Interviewer: The target is a PepSY domain-containing protein from Elstera, possibly just one domain of it: MLRFASAALALTLIAGGASAATLCKPAATPVSEDSVREMLTGKGYKDLKFGKDDGCMEAKGHNAAGKRVEIYIDPANGQIVKVKGE

The starting nanobody, numbered sequentially along the chain, is: QVQLVETGGGLVQAGGSLRLSCAASGRTFSALAMAWFRQAPGTEREFVALISFLGRTTYADSVKGRFVISRDNDKNMAYLQMNSLKSEDTAIYYCGANDYVVYDRAGNLEQYQYWGQGTQVTVSS

Predicted structure:
């Protein structure tokens, strides 16, 4: 994936300010929490609790090694866009 | 690495039945979502059915009620039972898999990391 054709994404994200730009965009028909939980479970994540953050679906839990993680999922397609704690 | 091999294709009369098998080799079959796609000449590969690693199934509208996807985790096999076959079902059938398939988007080819080489199904009238 070409991450820096995404300079336009970085230009639309305002770090630390009033957030008119977020990591994820809202989806009119977001992927379901159940489908994302099932996908993340297949990847080895466990103890998942879901919320929303930065426009994304957020899953907090543990990876297979038992480390705490926060997983950010694009609600439009279910792709993982960021993982904190791994 | 996961390798997928489809078998069970062939020539069948309209109204008949056929069962496709997808043998997976690798250490993580029980964690994989398994899917069938198909491709007729001159068309894009299209979604047929998905079975998640937990056994949830999703079907394309064109095959609902006629096709049944299943899995046998002890044998590392996924199956597609195809009943009431029509000439429109003629295609190469591909088994696809990945450990992170979001079933709400089962038709997204980009979700599938592993693919078999395909097996031909030909439905004659």
């Amino acid at each position: 994936m070409l991450r820096f054709a995404s300079a336009a994404l970085a230009l639309t994200l305002i770090a630390g300010g009033a957030s008119a730009a977020t990591l994820c965009k809202p989806a009119a028909t977001p992927v379901s929490e159940d489908s994302v939980r099932e996908m993340l479970t297949g990847k080895g994540y466990k103890d998942l609790k879901f919320g929303k953050d930065d426009g994304c679906m957020e899953a907090k839990g543990h990876n297979a090694a038992g480390k705490r993680v926060e997983i950010y999922i694009d609600p439009a397609n279910g792709q993982i866009v960021k993982v904190k704690g791994e | 690495q996961v390798q997928l091999v489809e078998t069970g294709g062939g020539l069948v009369q309209a109204g008949g039945s056929l069962r496709l098998s997808c043998a997976a080799s690798g250490r993580t079959f029980s964690a994989l979502a398994m899917a069938w796609f198909r491709q007729a000449p001159g068309t894009e590969r299209e979604f047929v059915a998905l079975i998640s690693f937990l056994g949830r199934t999703t079907y394309a509208d064109s095959v609902k009620g006629r096709f049944v996807i299943s899995r046998d985790n002890d044998k590392n096999m996924a199956y597609l039972q195809m009943n009431s076959l029509k000439s429109e079902d003629t295609a190469i059938y591909y088994c696809g898999a990945n450990d992170y398939v979001v079933y709400d988007r089962a038709g997204n080819l980009e979700q599938y990391q592993y693919w078999g080489q395909g097996t031909q199904v030909t439905v004659s009238s």

Designer: All structures and binding outcomes here are computational estimates, and none has been measured.

Interviewer: Quick check on A31→T + F53→W + Y103→P: predicted gain, loss, or wash?

Designer: A loss. In CDR1, the binder's position 31 gives up a faint touch on target G42. In CDR2, W53 keeps phenylalanine's contact with target T41 and G42 and hydrogen-bonds to the E38 backbone. In CDR3, Y103 lay against target D34, S35 and E38, whereas proline reaches only S35. That shrinkage may hurt, but no substitution is isolated.

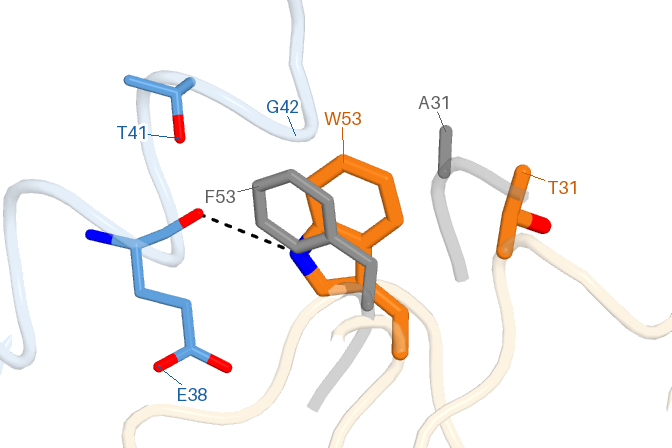
Binder F53→W and A31→T beside target E38, T41 and G42, with old side chains gray, new ones orange and target residues blue. Throughout, dashed lines are the polar contacts of just the one model drawn; the text counts only contacts that most of the models share.

Interviewer: Might A31→L + S52→D + R56→S be expected to bind more poorly?

Designer: Yes, far more poorly, with no reliable placement on the target. In the reference, our best design so far, CDR2's S52 hydrogen-bonds to target E38 and R56 forms a salt bridge with it. Removing the positive charge and adding a negative one nearby plausibly repels that glutamate, though L31 could contribute.

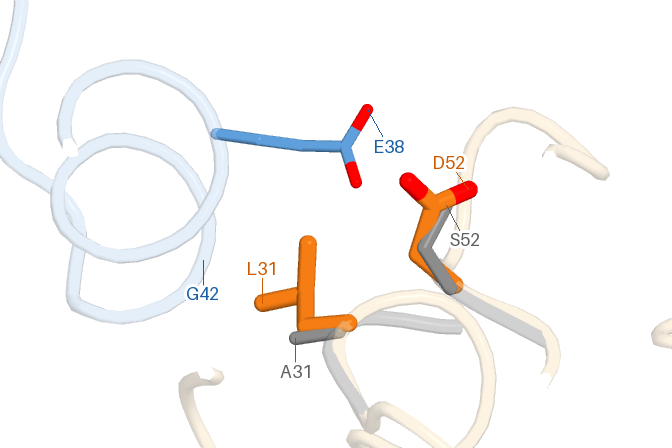
Binder A31→L and S52→D, overlaid on the earlier pose near target E38 and G42.

Interviewer: Imagine a version differing only by D104→L + R105→W. How would its predicted affinity compare?

Designer: Much lower, and its position is uncertain. In the reference's CDR3, D104 hydrogen-bonds to target S32 and S35, while R105 bonds to the backbone of target T29 and A76. Greasy replacements probably cannot reproduce that polar network.

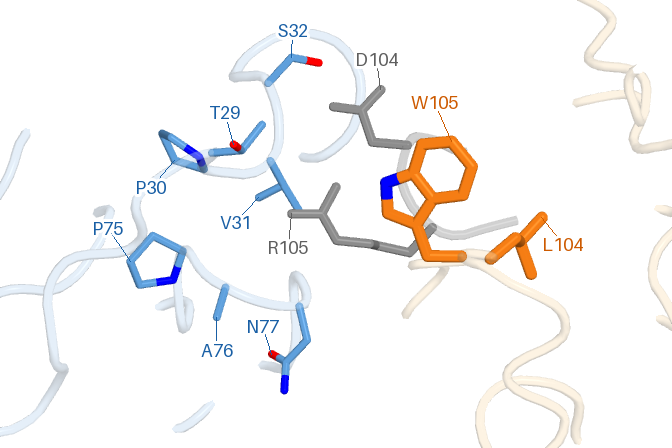
Binder D104→L and R105→W, overlaid on the earlier pose near target T29, S32 and A76.

Interviewer: Should Y100→Q + Q111→N be considered a downgrade?

Designer: No, a predicted upgrade, and it becomes the reference. Both sit in CDR3. Y100 rested against target M39 and K43; Q100 instead makes backbone-mediated hydrogen bonds with target Q79 and I80. N111 grazes target N77 and Q79, where glutamine had no steady contact. The binder's D99 also gains a salt bridge to target K43, and its V102 and D104 reach target V36 and V31, respectively. The pair seems to seat the loop better.

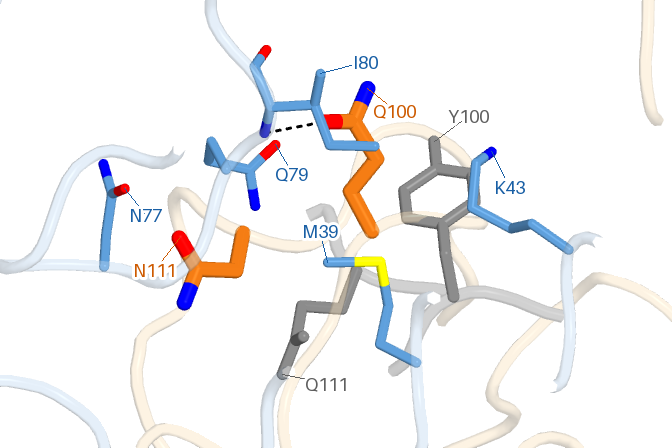
Binder Y100→Q and Q111→N with target M39, K43, N77, Q79 and I80.

Interviewer: And Q100→L + N111→Y: gain, loss, or wash?

Designer: A large predicted loss, with no dependable docking. Leucine cannot replace Q100's side-chain hydrogen bond to the target's I80 backbone, and tyrosine may crowd target N77 and Q79. Either could be responsible.

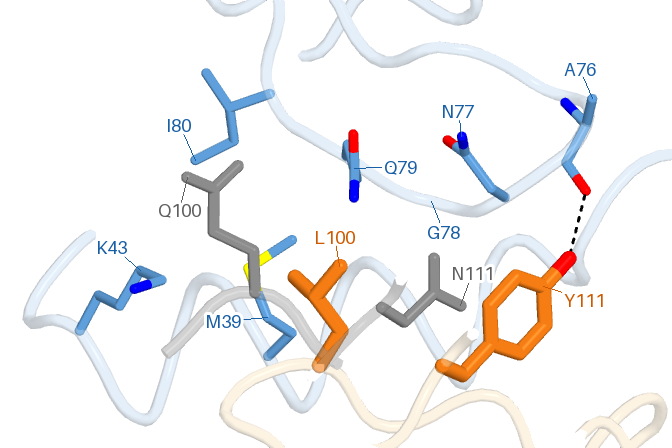
Binder Q100→L and N111→Y near target N77, Q79 and I80.

Interviewer: Would Y103→V alone be expected to weaken binding?

Designer: Yes, poorer binding is expected. The binder's tyrosine covers D34, S35 and E38 on the target helix, while valine only brushes the latter two. Together with the proline variant, this suggests that the position needs a broad side chain.

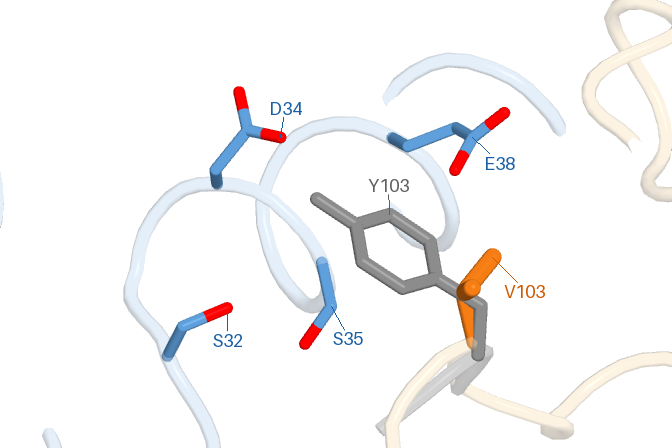
Binder Y103→V beside target D34, S35 and E38.

Interviewer: Suppose the only difference is R105→K. How does affinity compare?

Designer: It is predicted to be lower. Lysine still lies against target V31 and N77 but loses the hydrogen bonds to the T29 and A76 backbone, while binder N111 gains one to target Q79. In this setting, charge alone apparently cannot replace arginine's branched hydrogen-bonding tip.

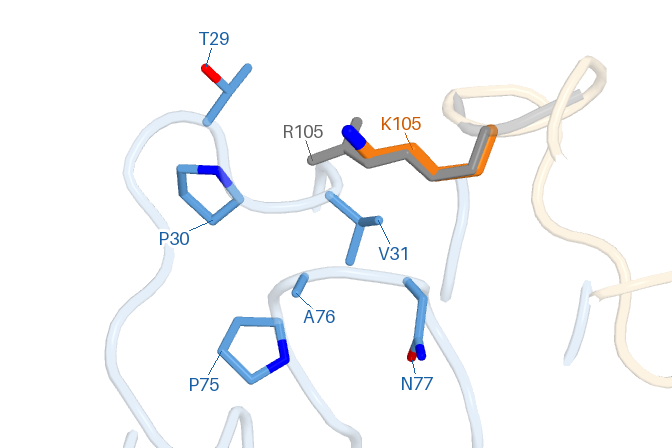
Binder R105→K among target T29, V31, A76 and N77.

Interviewer: Does D99→T + V101→N count as a downgrade?

Designer: Yes, a severe one in the prediction, which finds no convincing binding arrangement. Both are in CDR3. Threonine cannot keep D99's salt bridge to target K43, whereas V101 only skimmed target M39. I suspect the lost charge, although V101 might help shape the loop.

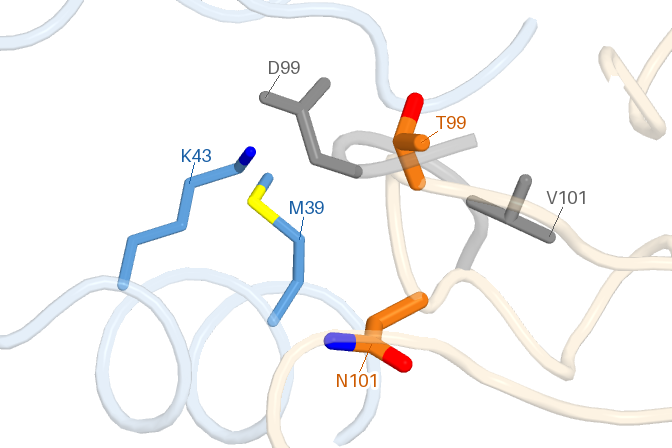
Binder D99→T and V101→N near target M39 and K43.

Interviewer: What about L54→Q + R105→S: gain, loss, or wash?

Designer: A large predicted loss. In CDR2, L54 leaned on target E38 and T41; glutamine meets G42 instead. S105 contacts target N77 and hydrogen-bonds to its backbone, but abandons T29, V31 and A76. Serine looks too short to span those target loops, though the substitution at 54 may share the blame.

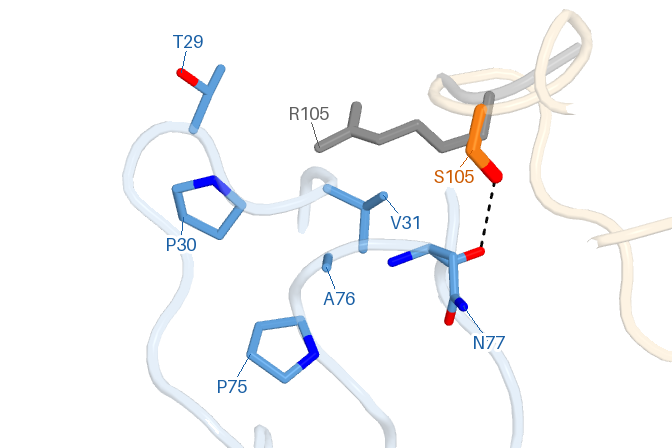
Binder R105→S near target T29, V31, A76 and N77.

Interviewer: Might F53→M be expected to bind more poorly?

Designer: No, it should bind better, and it becomes the reference. The binder's phenylalanine was lying against target M39 and G42; methionine settles against G42 and K43. A flexible chain may follow this part of the helix better than a rigid ring. The gain comes despite binder R56 losing its salt bridge to target E38, so the contacts explain it only partly.

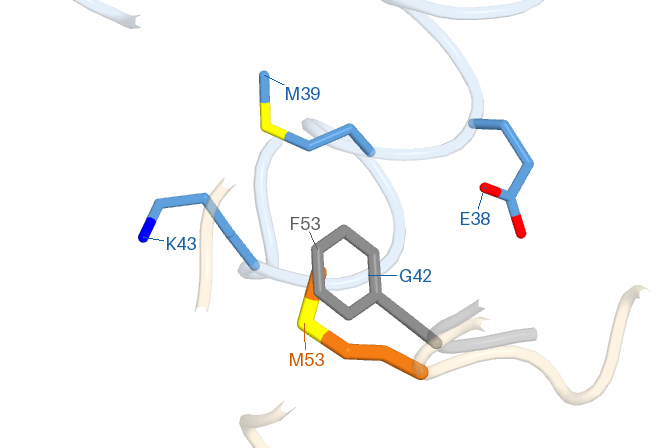
Binder F53→M beside target E38, M39, G42 and K43.

Interviewer: Picture M53→Y + V102→L + Y103→T. Where would its predicted affinity fall?

Designer: Far below the reference, with no trustworthy placement. CDR3's V102 nestles among target S35, V36, M39 and G78, where leucine may be too large. The variant also restores a ring at binder position 53 and shortens 103, both directions that looked unfavorable earlier.

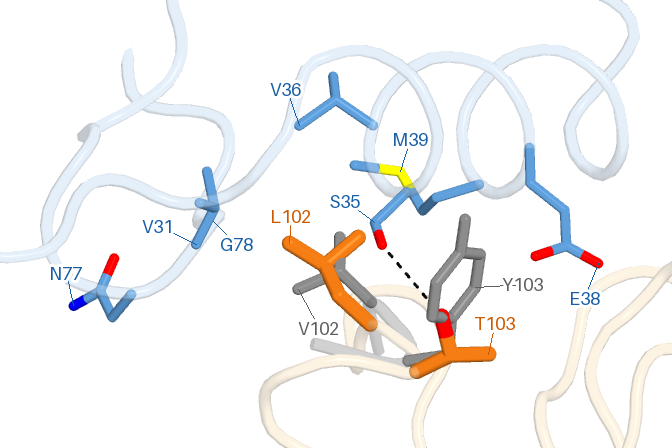
Binder V102→L and Y103→T near target S35, V36, E38, M39 and G78.

Interviewer: Should we regard S52→K + D99→R as a downgrade?

Designer: Yes, a major predicted downgrade, and the complex is left uncertain. Binder D99 held target K43 through a salt bridge and a backbone hydrogen bond; arginine would put like charges together. Lysine might seem suited to target E38, but could be too long for the space where S52 bonds to it.

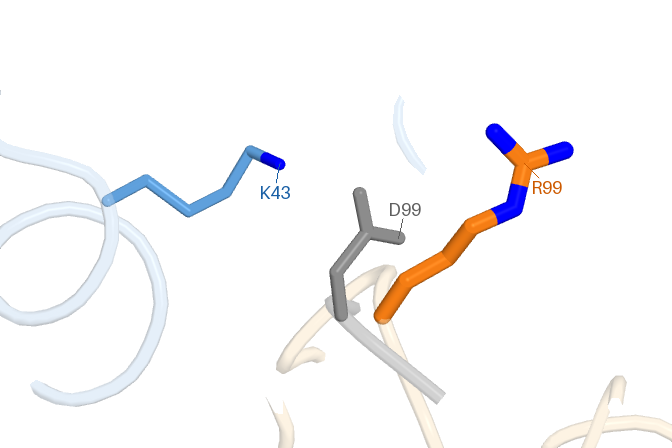
Binder D99→R, overlaid on the earlier pose near target K43.

Interviewer: Quick check on L54→Y + R105→S: gain, loss, or wash?

Designer: A heavy predicted loss, without a reliable binding position. Tyrosine adds bulk where binder L54 fitted against target E38, T41 and G42. Serine again removes R105's reach to target T29 and A76. Its presence in both poor variants casts suspicion on it without isolating it.

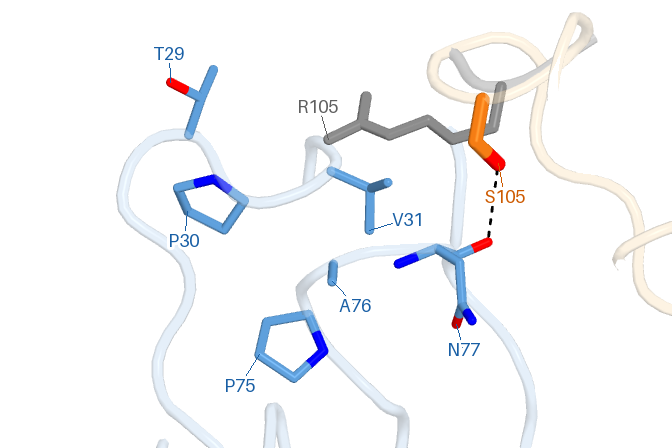
Binder R105→S near target T29, V31, A76 and N77.

Interviewer: Would you expect A31→N + R56→K + N108→L to bind more poorly?

Designer: No, better binding is expected, making this the reference. Binder position 31 has no lasting target contact before or after, and K56 rests against target E38 as arginine did. In CDR3, L108 reaches target N77, which asparagine did not steadily touch. Binder Q100 adds contact with target M39 and Q79, including a hydrogen bond to Q79. The extra CDR3 contact is a plausible explanation, but the credit belongs to the combination.

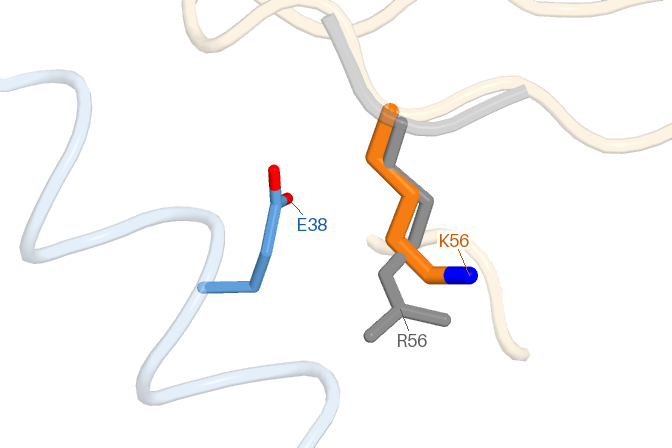
Binder R56→K beside target E38.

Interviewer: Imagine R105→K on this reference. How would affinity compare?

Designer: Roughly unchanged in the prediction, so R105 stays. This time lysine keeps the hydrogen bond to the target's T29 backbone and the contact with V31 and N77. The bond to target A76 goes, as does a bond from binder Q100 to target Q79. Holding T29 may explain the milder result: the same substitution can fare differently as its surroundings change.

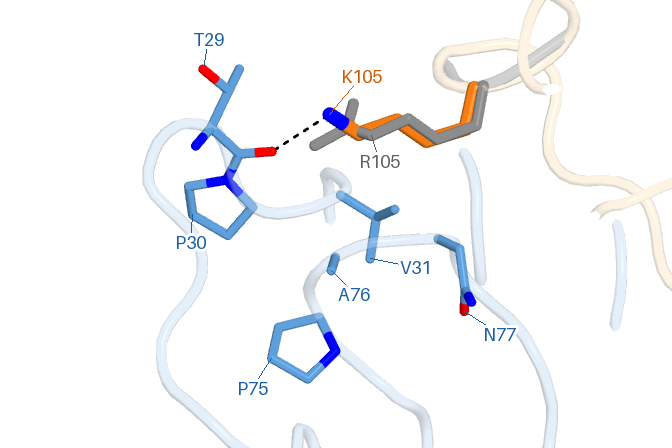
Binder R105→K with target T29, V31, A76 and N77.

Interviewer: Is L54→N + Q100→T a downgrade?

Designer: No, essentially a lateral move in the prediction, and it is not carried forward. N54 trades leucine's contact with target E38, T41 and G42 for hydrogen bonds to E38. T100 keeps the bonds to target Q79 and still touches I80, but loses the I80 backbone bond and exchanges M39 for K43. Binder D104 gains a backbone bond to target S35, while binder D99 loses its backbone bond to K43. These trades appear to balance.

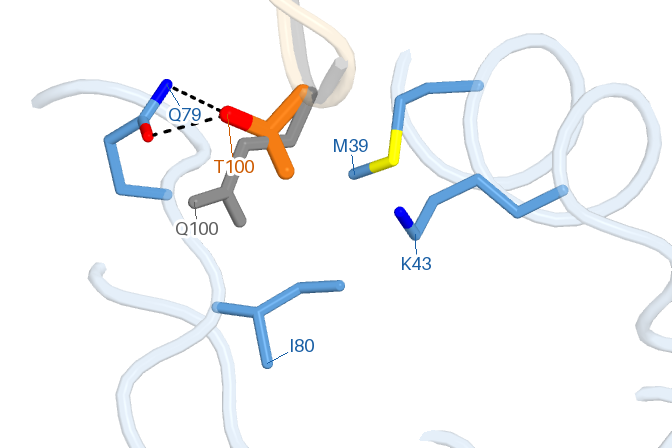
Binder Q100→T among target M39, K43, Q79 and I80.

Interviewer: And L54→G + V102→E + R105→A: gain, loss, or wash?

Designer: A large predicted loss, with no credible docking. Glycine removes the binder side chain lying along target E38, T41 and G42, and alanine removes R105's hydrogen-bonding tip. Glutamate brings a charge to V102's largely nonpolar site by target V36 and M39. Any of these could hurt.

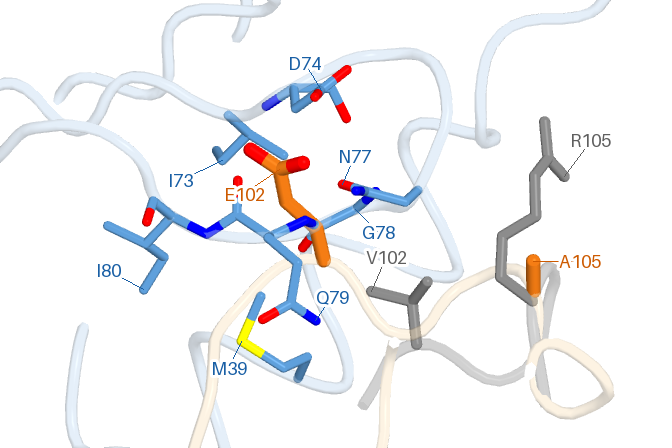
Binder V102→E and R105→A, overlaid on the earlier pose near target M39, N77 and G78.

Interviewer: Might D99→T + Y103→D be expected to bind more poorly?

Designer: Yes, far more poorly, and its placement is unresolved. Threonine again forfeits the salt bridge to target K43. Aspartate replaces the binder's broad ring with a negative charge near target D34 and E38, which probably repel it.

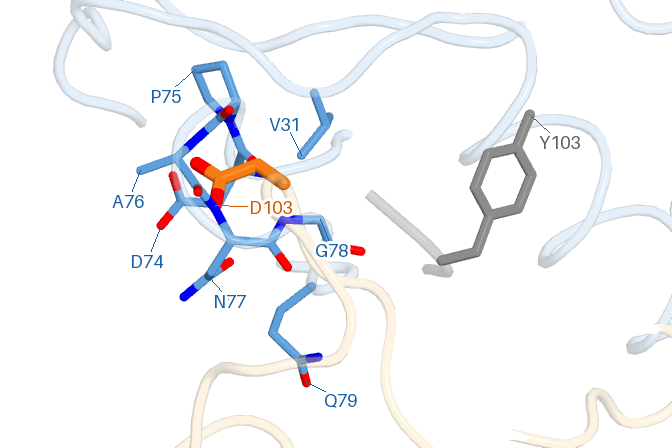
Binder Y103→D, overlaid on the earlier pose, with target V31, D74, N77 and Q79.

Interviewer: Which candidate comes out best overall?

Designer: The one carrying A31→N + F53→M + R56→K + Y100→Q + N108→L + Q111→N. It is predicted to bind far better than the start, with a confidently modelled interface. Its sequence is: QVQLVETGGGLVQAGGSLRLSCAASGRTFSNLAMAWFRQAPGTEREFVALISMLGKTTYADSVKGRFVISRDNDKNMAYLQMNSLKSEDTAIYYCGANDQVVYDRAGLLENYQYWGQGTQVTVSS

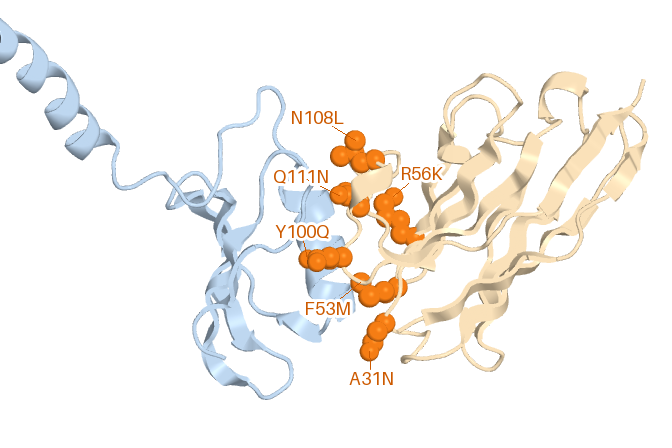
The final complex, with the target pale blue, the binder pale orange and side chains that differ from the start as orange spheres.

Interviewer: What does this target want from a binder?

Designer: The predictions favor a CDR3 that spans the target's helix and neighboring loops. On the binder, that means an acidic D99 for target K43, a polar residue such as Q100 for Q79 and I80, and a compact, nonpolar V102 by V36 and M39. A broad Y103 covers target D34, S35 and E38, and D104 hydrogen-bonds to S32 and S35. Position 105 favors a long, positive side chain reaching the target's T29 and A76 backbone, with arginine the safer choice. Binder L108, E110 and N111 gather around target N77, with N111 also bonding to Q79.

In CDR2, the predictions favor a small S52 bonding to target E38 and a flexible M53 against G42 and K43. Binder L54 and K56 also rest against E38, and asparagine at 54 appears tolerable alongside T100.

They disfavor shrinking binder positions 103 or 105, removing the negative charge at 99, placing acids near target E38, enlarging or charging 102, and making the polar contacts at 100 or 104 greasy. Most of those warnings come from combined substitutions, so they are less certain than the single-substitution results at 53, 103 and 105.